# Successive Substitutions in a Nanobody Against mRNA Interferase RelE/StbE

The target is the bacterial mRNA interferase RelE/StbE, with the sequence: MPFEILYHPDVKLYDLQNIDKKTREKIKNVIEKRLRVAPQHYGKPLRKTLKGYWKLRVGDYRVVFKISGDEIWILGIIHRKDVY

The starting binder is a nanobody, numbered sequentially along its chain: QVQLQESGGGLVQAGGSLRLSCAASGSISSIDAMGWYRQAPGKEREFVAGISSGGETDYADSVKGRFTISRDNAKNTVYLQMNSLKPEDTAVYYCAVQVRRPSDVPLFDEDLFQYWGQGTQVTVSS

Computed backbone of the complex, before any changes:
Amino acid sequence: MPFEILYHPDVKLYDLQNIDKKTREKIKNVIEKRLRVAPQHYGKPLRKTLKGYWKLRVGDYRVVFKISGDEIWILGIIHRKDVY
Amino acid sequence: QVQLQESGGGLVQAGGSLRLSCAASGSISSIDAMGWYRQAPGKEREFVAGISSGGETDYADSVKGRFTISRDNAKNTVYLQMNSLKPEDTAVYYCAVQVRRPSDVPLFDEDLFQYWGQGTQVTVSS
Repeated sequence: MPFEILYHPDVKLYDLQNIDKKTREKIKNVIEKRLRVAPQHYGKPLRKTLKGYWKLRVGDYRVVFKISGDEIWILGIIHRKDVY
Repeated sequence: QVQLQESGGGLVQAGGSLRLSCAASGSISSIDAMGWYRQAPGKEREFVAGISSGGETDYADSVKGRFTISRDNAKNTVYLQMNSLKPEDTAVYYCAVQVRRPSDVPLFDEDLFQYWGQGTQVTVSS
């Protein structure tokens, strides 16, 4: 059974508002395609935190998510700013 | 847009102390986590200390008991008090911040920090 993808309200209210429509669609498609079926294959566990928190790289973005049973909560879509 | 200004680095003898400061400025709606990383020549950048907006802290094992992180939320400034310095603490120290994350625990993973300072050199002589 694939995982249910749930978005934290703050992701919709803040993170997505700073991302153009085309990039939002690309990120959403990667999340739905990869995390719904194989979140632990595509994701990497976060360091310096409790078990159950993960990251997924999508281009210049990091998608932060939590796996809880058969649910995946998208907690953040963070643009990684490279200094140079 | 967030800009970071680090200060307080320098040369100190072993056993001495330094206090690093890093002020964040710019278009700041919310800073959740602030932290310090360091990189010695020939080594990977490593976590030193982190502090959340709620005051939760974490430290690398190598600095526990010697370093103290703190923050002044009104000034958007993070501090690192470094006591009992050792030659192995010699490195470039980087300030880093994460703007907003929805989590019930602090998340200090290096990849989640969006903005980084240019670094300040700390040199500890024996």

No laboratory measurement enters this account: the structures, and every effect on binding, are computed predictions.

## Isoleucine in place of Leu112

The first mutant changes Leu112, in the third complementarity-determining region (CDR3) of the nanobody. In the starting design, which is the first working design, this leucine packs against Leu46 and Val64 of the target. Isoleucine is equally nonpolar and almost the same size, but it branches closer to the backbone.

The mutant is built from the working design, and toward the target it is predicted to be the weaker binder. Leu112 therefore stays. The model does not settle on a reliable placement for the new side chain, so its contacts cannot be read. Since greasiness is unchanged, the likely difficulty is side-chain shape.

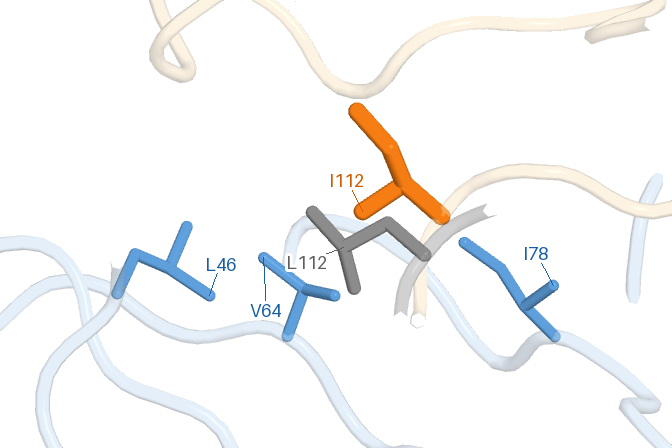
Isoleucine in place of Leu112, with the old side chain in gray, the new one in orange and target residues Leu46, Val64 and Ile78 in blue. These views use one predicted model apiece and draw its polar contacts as dashes; a bond that most other predictions lack is treated as absent in the text.

## Arginine in place of Val105, tryptophan in place of Glu110

Two CDR3 substitutions are made together. Val105 packs on Tyr53 of the target, while Glu110 makes only marginal contact with the target's Arg47. The mutant puts a long, positively charged side chain at the first position and a large aromatic one at the second.

With both substitutions in place, affinity for the target is predicted to worsen, and neither is kept. No trustworthy arrangement of the new residues emerges. The target surface here is rich in lysine and arginine, so adding a positive charge and removing a negative one probably both work against binding, although the pair cannot be divided into separate effects.

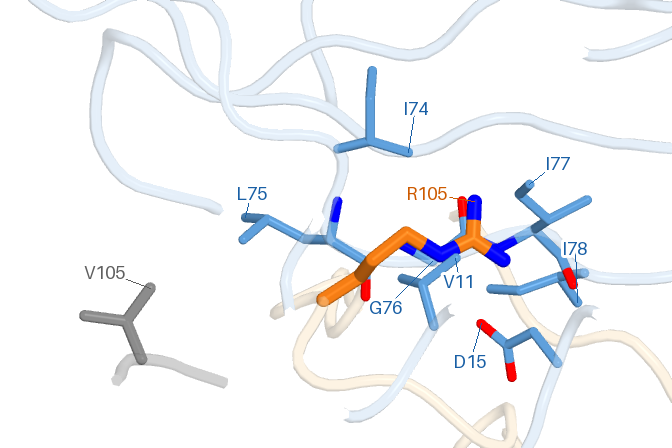
Arginine in place of Val105, laid onto the earlier design's pose, with target residues including Val11, Asp15, Leu75 and Ile78.

## Tryptophan in place of Leu112

The mutant returns to Leu112, which still packs on Leu46 and Val64 of the target. Tryptophan is also largely nonpolar, but far bulkier, and it brings an aromatic ring system.

If this tryptophan is engineered into the binder, the target is expected to find it a looser partner, so the working design keeps its leucine. The new contacts are again unresolved. A plausible reading is that the space beside Leu46 and Val64 suits a side chain of leucine's size better than a much larger one.

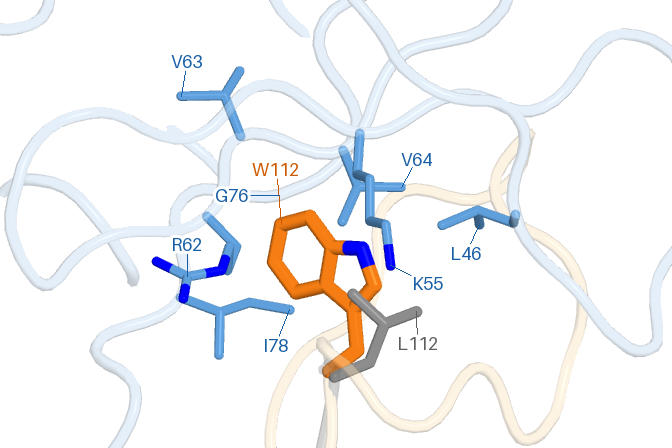
Tryptophan in place of Leu112, laid onto the earlier design's pose, with target residues including Leu46, Arg62, Val64 and Ile78.

## Glycine in place of Asp111

Asp111, also in CDR3, packs on Lys55 and Arg62 of the target and forms salt bridges with Lys55 and Arg80. Glycine removes the whole side chain, and the negative charge with it.

The substitution leaves the nanobody a weaker binder by prediction, and Asp111 is retained. The model gives no dependable view of the altered site. The simplest inference is that the target's basic residues lose the negative partner that held them.

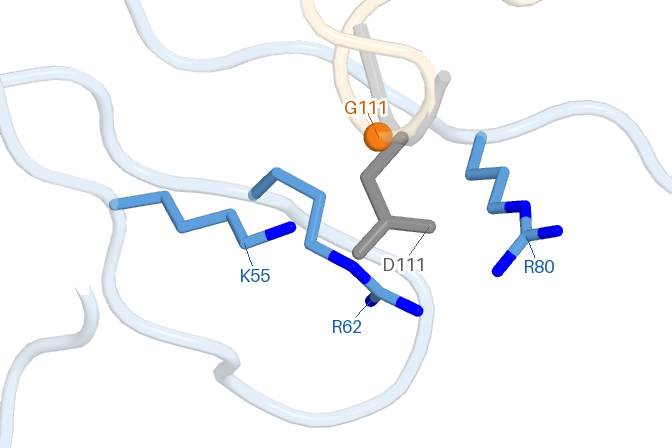
Glycine in place of Asp111, laid onto the earlier design's pose, with target residues Lys55, Arg62 and Arg80.

## Threonine in place of Asp111

The same aspartate, with the same contacts to Lys55, Arg62 and Arg80, is now exchanged for threonine. Unlike glycine, threonine keeps a side chain that is polar and of moderate size, but it carries no charge.

For this mutant, the modelled strength of binding shrinks, and the aspartate remains. How threonine would sit against the target is left uncertain. Taken with the glycine mutant, the result suggests that polarity alone does not replace a negative charge here.

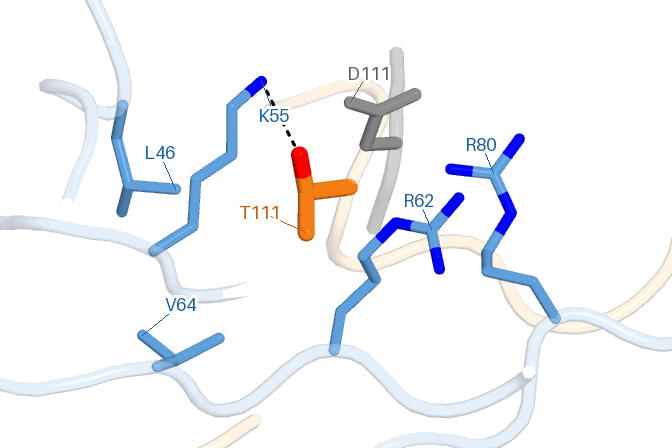
Threonine in place of Asp111, with target residues Leu46, Lys55, Arg62, Val64 and Arg80.

## Lysine in place of Arg100, isoleucine in place of Val105 and Leu112

Three CDR3 positions change at once. Arg100 packs on Asp10 and Tyr14 of the target and forms salt bridges with Asp10 and Asp15; Val105 packs on Tyr53; Leu112 packs on Leu46 and Val64. Every replacement is conservative: lysine preserves the positive charge, and the isoleucines preserve nonpolar character.

Toward the target, this triple mutant is predicted to be the weaker binder, and all three substitutions are dropped. None of the new side chains is placed with confidence. Isoleucine at position 112 was already unfavorable on its own, so it may account for part of the loss; the effects of Lys100 and Ile105 remain unknown.

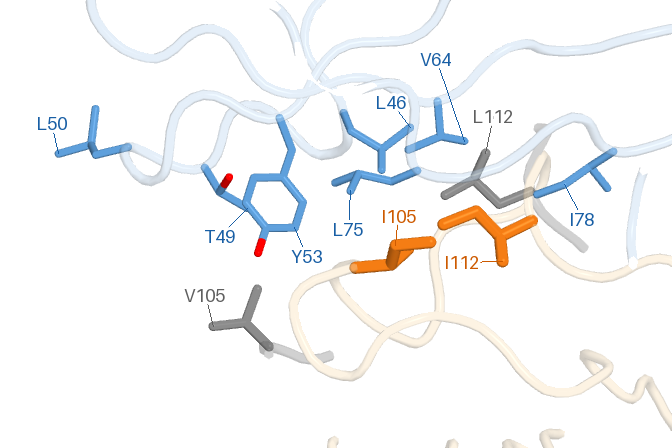
Isoleucine in place of Leu112 and of Val105, with target residues including Leu46, Leu50, Tyr53 and Val64.

## Asparagine in place of Asp58

Asp58 lies in the second complementarity-determining region (CDR2), where it forms a salt bridge with Lys48 of the target. Asparagine has nearly the same size and shape, but is neutral.

With this substitution, affinity for the target is predicted to worsen, and Asp58 is kept. The mutant's contacts are not defined well enough to describe. Because size hardly changes, the loss most likely reflects the missing charge opposite Lys48.

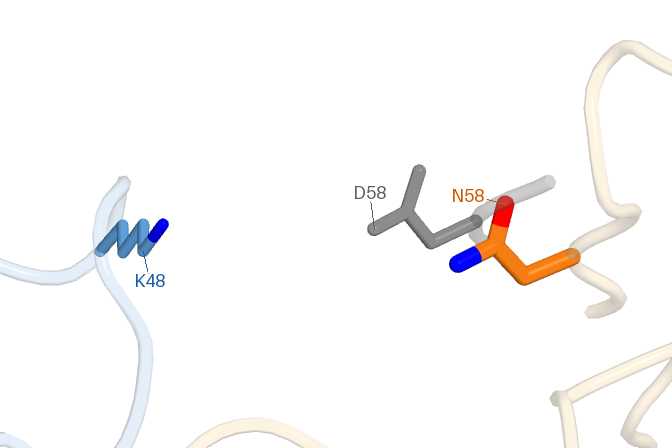
Asparagine in place of Asp58, with target residue Lys48.

## Isoleucine in place of Arg100

Arg100 is now changed alone. Its packing on Asp10 and Tyr14 and its salt bridges with Asp10 and Asp15 of the target are all at stake, since isoleucine is nonpolar, shorter and uncharged.

If isoleucine is engineered in here, the target is expected to find the nanobody a looser partner, so Arg100 stays. No firm position for the isoleucine is obtained. A nonpolar side chain cannot pair with two acidic residues, which probably explains the result.

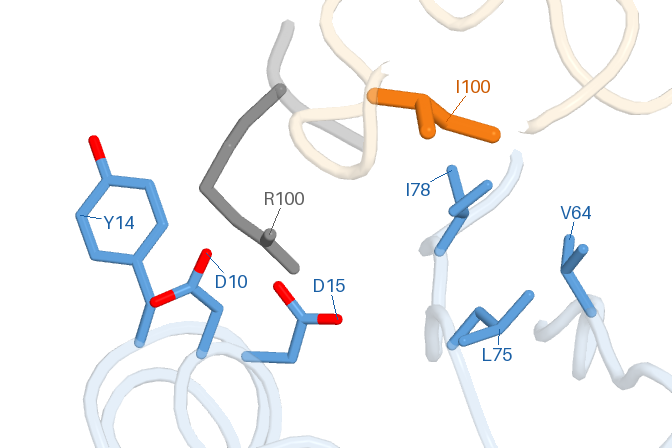
Isoleucine in place of Arg100, with target residues including Asp10, Tyr14, Asp15 and Leu75.

## Tryptophan in place of Asp104, asparagine in place of Phe108, glycine in place of Asp111

This mutant combines three CDR3 substitutions. Asp104 only brushes Tyr53 of the target, and Phe108 makes similarly slight contact with Arg47 and Lys48. Asp111 carries the salt bridges with Lys55 and Arg80 described above.

The combination leaves the nanobody a weaker binder by prediction, and none of it is carried forward. The rebuilt loop has no reliably modelled contacts. Glycine at position 111 was unfavorable by itself and may contribute here too; what the other two changes do cannot be told.

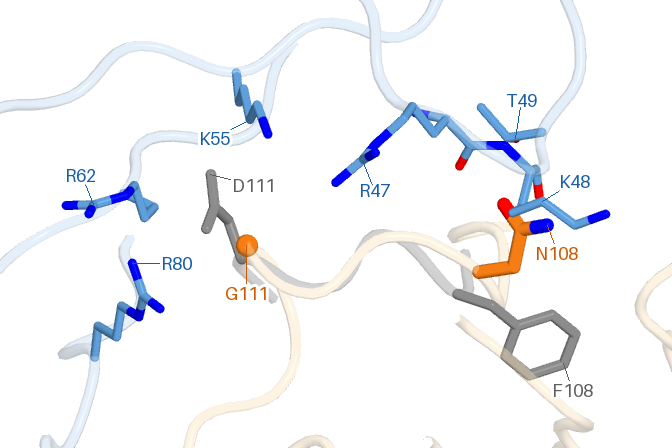
Glycine in place of Asp111 and asparagine in place of Phe108, laid onto the earlier design's pose, with target residues including Arg47, Lys48, Lys55 and Arg80.

## Isoleucine in place of Pro102

Pro102, in CDR3, packs on His8 and Leu75 of the target. Isoleucine remains nonpolar, but is larger and lacks proline's ring.

For this mutant, the predicted strength of binding grows, and Ile102 enters the working design. The new side chain packs on Val64 of the target instead of on His8 and Leu75. A larger nonpolar side chain meeting a nonpolar valine is a reasonable explanation.

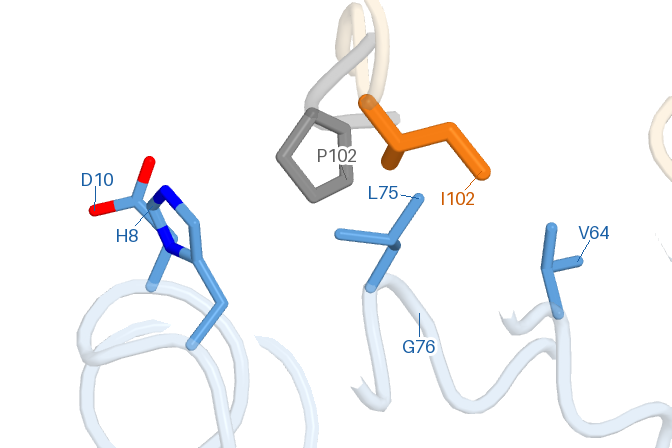
Isoleucine in place of Pro102, with target residues His8, Asp10, Val64, Leu75 and Gly76.

## Glutamate in place of Val105

In the working design with Ile102, Val105 packs on Leu50 and Tyr53 of the target. Glutamate replaces this small nonpolar side chain with a longer, negatively charged one.

Toward the target, the mutant is predicted to be neither stronger nor weaker, and Val105 is retained. Glu105 hydrogen-bonds to Thr49 and packs on Lys51 and Tyr53. Nearby, Phe47 moves its packing from Lys48 to Arg47, Asp58 gains a salt bridge with Arg47, and the backbone of Asp104 hydrogen-bonds to Tyr53, while Leu107 loses its packing on Leu46. The polar gains may simply offset the lost nonpolar contacts.

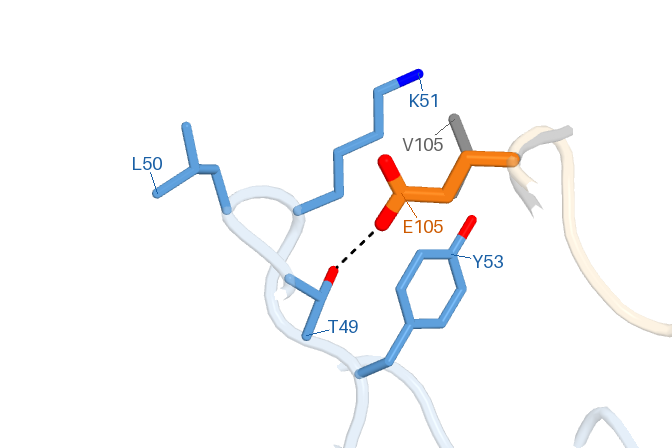
Glutamate in place of Val105, with target residues Thr49, Leu50, Lys51 and Tyr53.

## Glutamate in place of Asp104, asparagine in place of Leu107, glutamate in place of Gln114

Three further CDR3 positions change together. Asp104 has only slight contact with Tyr53 of the target, Leu107 packs on Leu46, Thr49 and Tyr53, and Gln114 packs on Ile78. The mutant lengthens one acidic side chain, makes one nonpolar residue polar, and gives one neutral residue a negative charge.

With these substitutions, affinity for the target is predicted to improve, and all three are carried forward. Glu104 forms a salt bridge with Lys51, and its backbone hydrogen-bonds to Tyr53. Asn107 still packs on Leu46, and its side chain hydrogen-bonds to the backbone of Arg47. Glu114 packs on Ile78 as glutamine did. Elsewhere, Asp58 gains a salt bridge with Arg47 and Ile102 packs on Ile78, while Val105 loses Leu50. The added charge pairing with Lys51 is a likely contributor, but the three substitutions cannot be ranked.

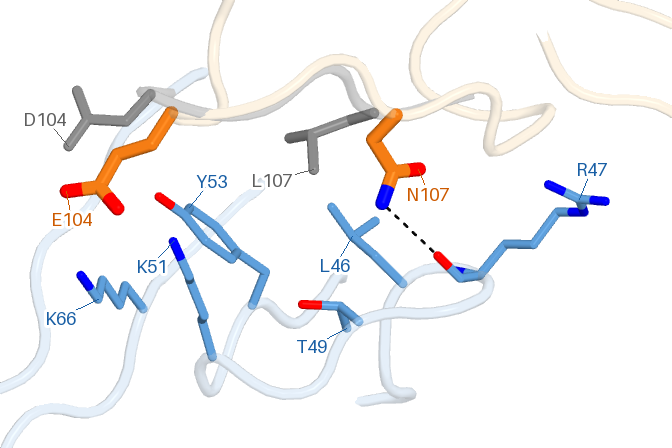
Asparagine in place of Leu107 and glutamate in place of Asp104, with target residues including Leu46, Arg47, Lys51 and Tyr53.

## Glutamate in place of Val105, a second test

The substitution at position 105 is repeated in the new working design, which contains Ile102, Glu104, Asn107 and Glu114. Here Val105 has little more than a glancing contact with Lys51 of the target.

If glutamate is engineered in at this stage, the target is expected to find the nanobody a tighter partner, and Glu105 is kept. It forms a salt bridge with Lys51, and Ile102 additionally packs on Gly76. In the earlier context glutamate packed on Lys51 without that salt bridge, and valine had more contact to lose, which may explain why the same change now helps.

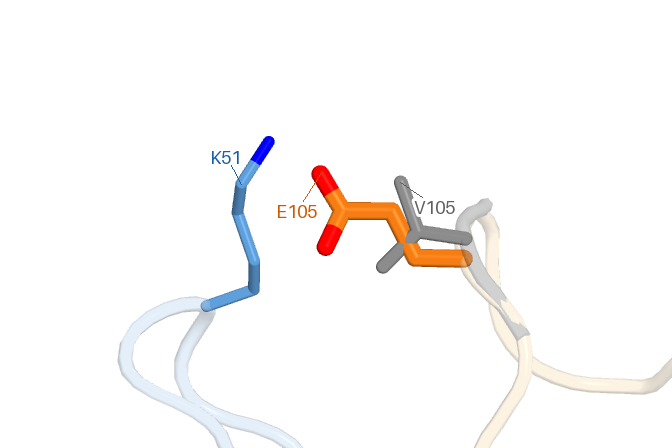
Glutamate in place of Val105 in the later working design, with target residue Lys51.

## Proline in place of Leu112, threonine in place of Tyr115

In the working design, Leu112 packs on Leu46 and Ile78 of the target, and Tyr115, also in CDR3, packs on Lys81. Proline is smaller and more rigid than leucine; threonine is much smaller than tyrosine and not aromatic.

The pair leaves the nanobody a far weaker binder by prediction, and both original residues stay. No dependable contacts are modelled for either replacement. Both changes reduce the side chain available for packing, which probably matters, but their shares in this large loss are not separable.

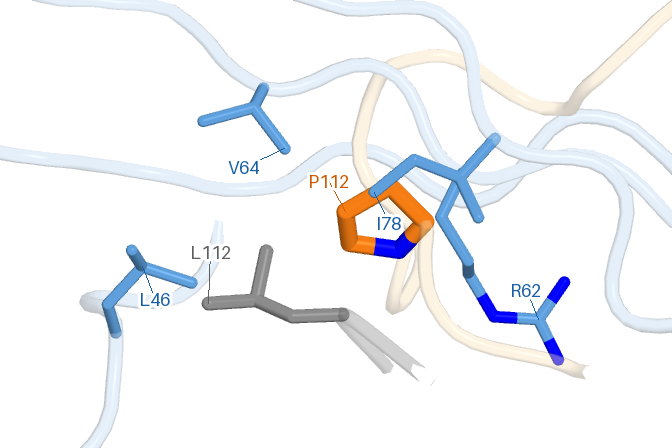
Proline in place of Leu112, laid onto the earlier design's pose, with target residues Leu46, Arg62, Val64 and Ile78.

## Arginine in place of Gln98, leucine in place of Ser103

Gln98, in CDR3, has no steady contact with the target, whereas Ser103 packs on Tyr53. The mutant introduces a positive charge at the first position and a larger, nonpolar side chain at the second.

For this mutant, the predicted strength of binding grows, and both substitutions join the working design. Arg98 still has no steady contact, while Leu103 packs on Leu46 as well as Tyr53. Glu105 hydrogen-bonds to Thr49, and the backbone of Glu104 to Lys51; in exchange, Ile102 loses Leu75 and Gly76, and Leu112 loses Ile78. The contacts point to the added nonpolar surface of Leu103, although a contribution from Arg98 cannot be excluded.

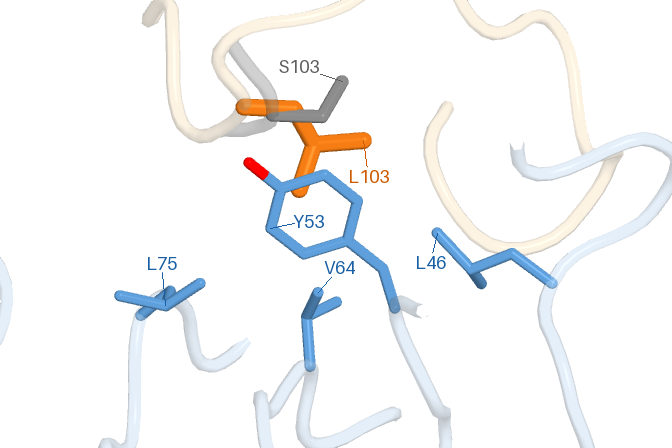
Leucine in place of Ser103, with target residues Leu46, Tyr53, Val64 and Leu75.

## Tyrosine in place of Leu103

Leu103 packs on Leu46 and Tyr53 of the target. Tyrosine is larger and aromatic, and it carries a polar hydroxyl group.

Toward the target, this mutant is predicted to be by far the weaker binder, and Leu103 remains. Tyr103 keeps Tyr53 and reaches Val64, but loses Leu46. Glu104 gains a salt bridge with Lys66, whereas Arg45 loses its salt bridge with Asp82, and Arg100 loses both its salt bridge with Asp10 and its packing on Tyr14. The bulkier ring may disturb how the loop settles, at the expense of these arginine contacts.

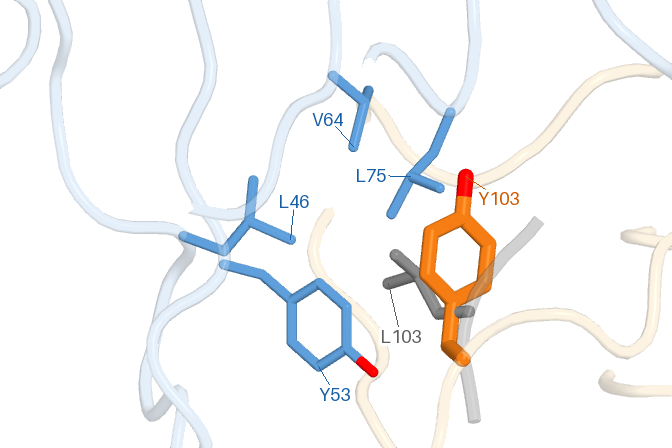
Tyrosine in place of Leu103, with target residues Leu46, Tyr53, Val64 and Leu75.

## The final design

The best design overall is the one carrying Arg98, Ile102, Leu103, Glu104, Glu105, Asn107 and Glu114, and it is predicted to bind far better than the starting nanobody: QVQLQESGGGLVQAGGSLRLSCAASGSISSIDAMGWYRQAPGKEREFVAGISSGGETDYADSVKGRFTISRDNAKNTVYLQMNSLKPEDTAVYYCAVRVRRILEEPNFDEDLFEYWGQGTQVTVSS

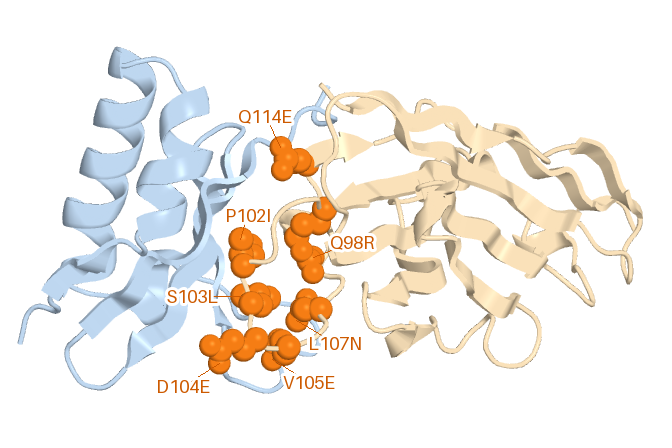
The whole final complex, with the target in pale blue, the binder in pale orange and the side chains that differ from the start as orange spheres.

## What this target wants from a binder

The predictions favor a binder that matches the target's charges. Asp58 and Asp111 face basic residues, and neutral replacements at either position are unfavorable. Asp109, never varied, plays a similar part against Lys55. At position 105, glutamate is favored once the surrounding loop suits it; arginine was tried only alongside another change, with a poor result. Glu104 also looks suitable near Lys51, though it arrived with two other substitutions. Arg100 answers the acidic patch of Asp10 and Asp15, where isoleucine fails and lysine remains untested alone.

Between these charges, the predictions favor nonpolar side chains of fitting size. Position 112 wants leucine: isoleucine and tryptophan are each worse, and proline was far worse in a pair. Isoleucine is preferred to proline at position 102. Leucine is strongly preferred to tyrosine at position 103, while its advantage over serine is entangled with Arg98. Asn107 is acceptable within its combination, but its own value is unproven.

What the predictions advise against is neutralizing the charged contacts, adding positive charge beside the target's lysines and arginines, and forcing bulky aromatic rings into the places held by Leu103 and Leu112.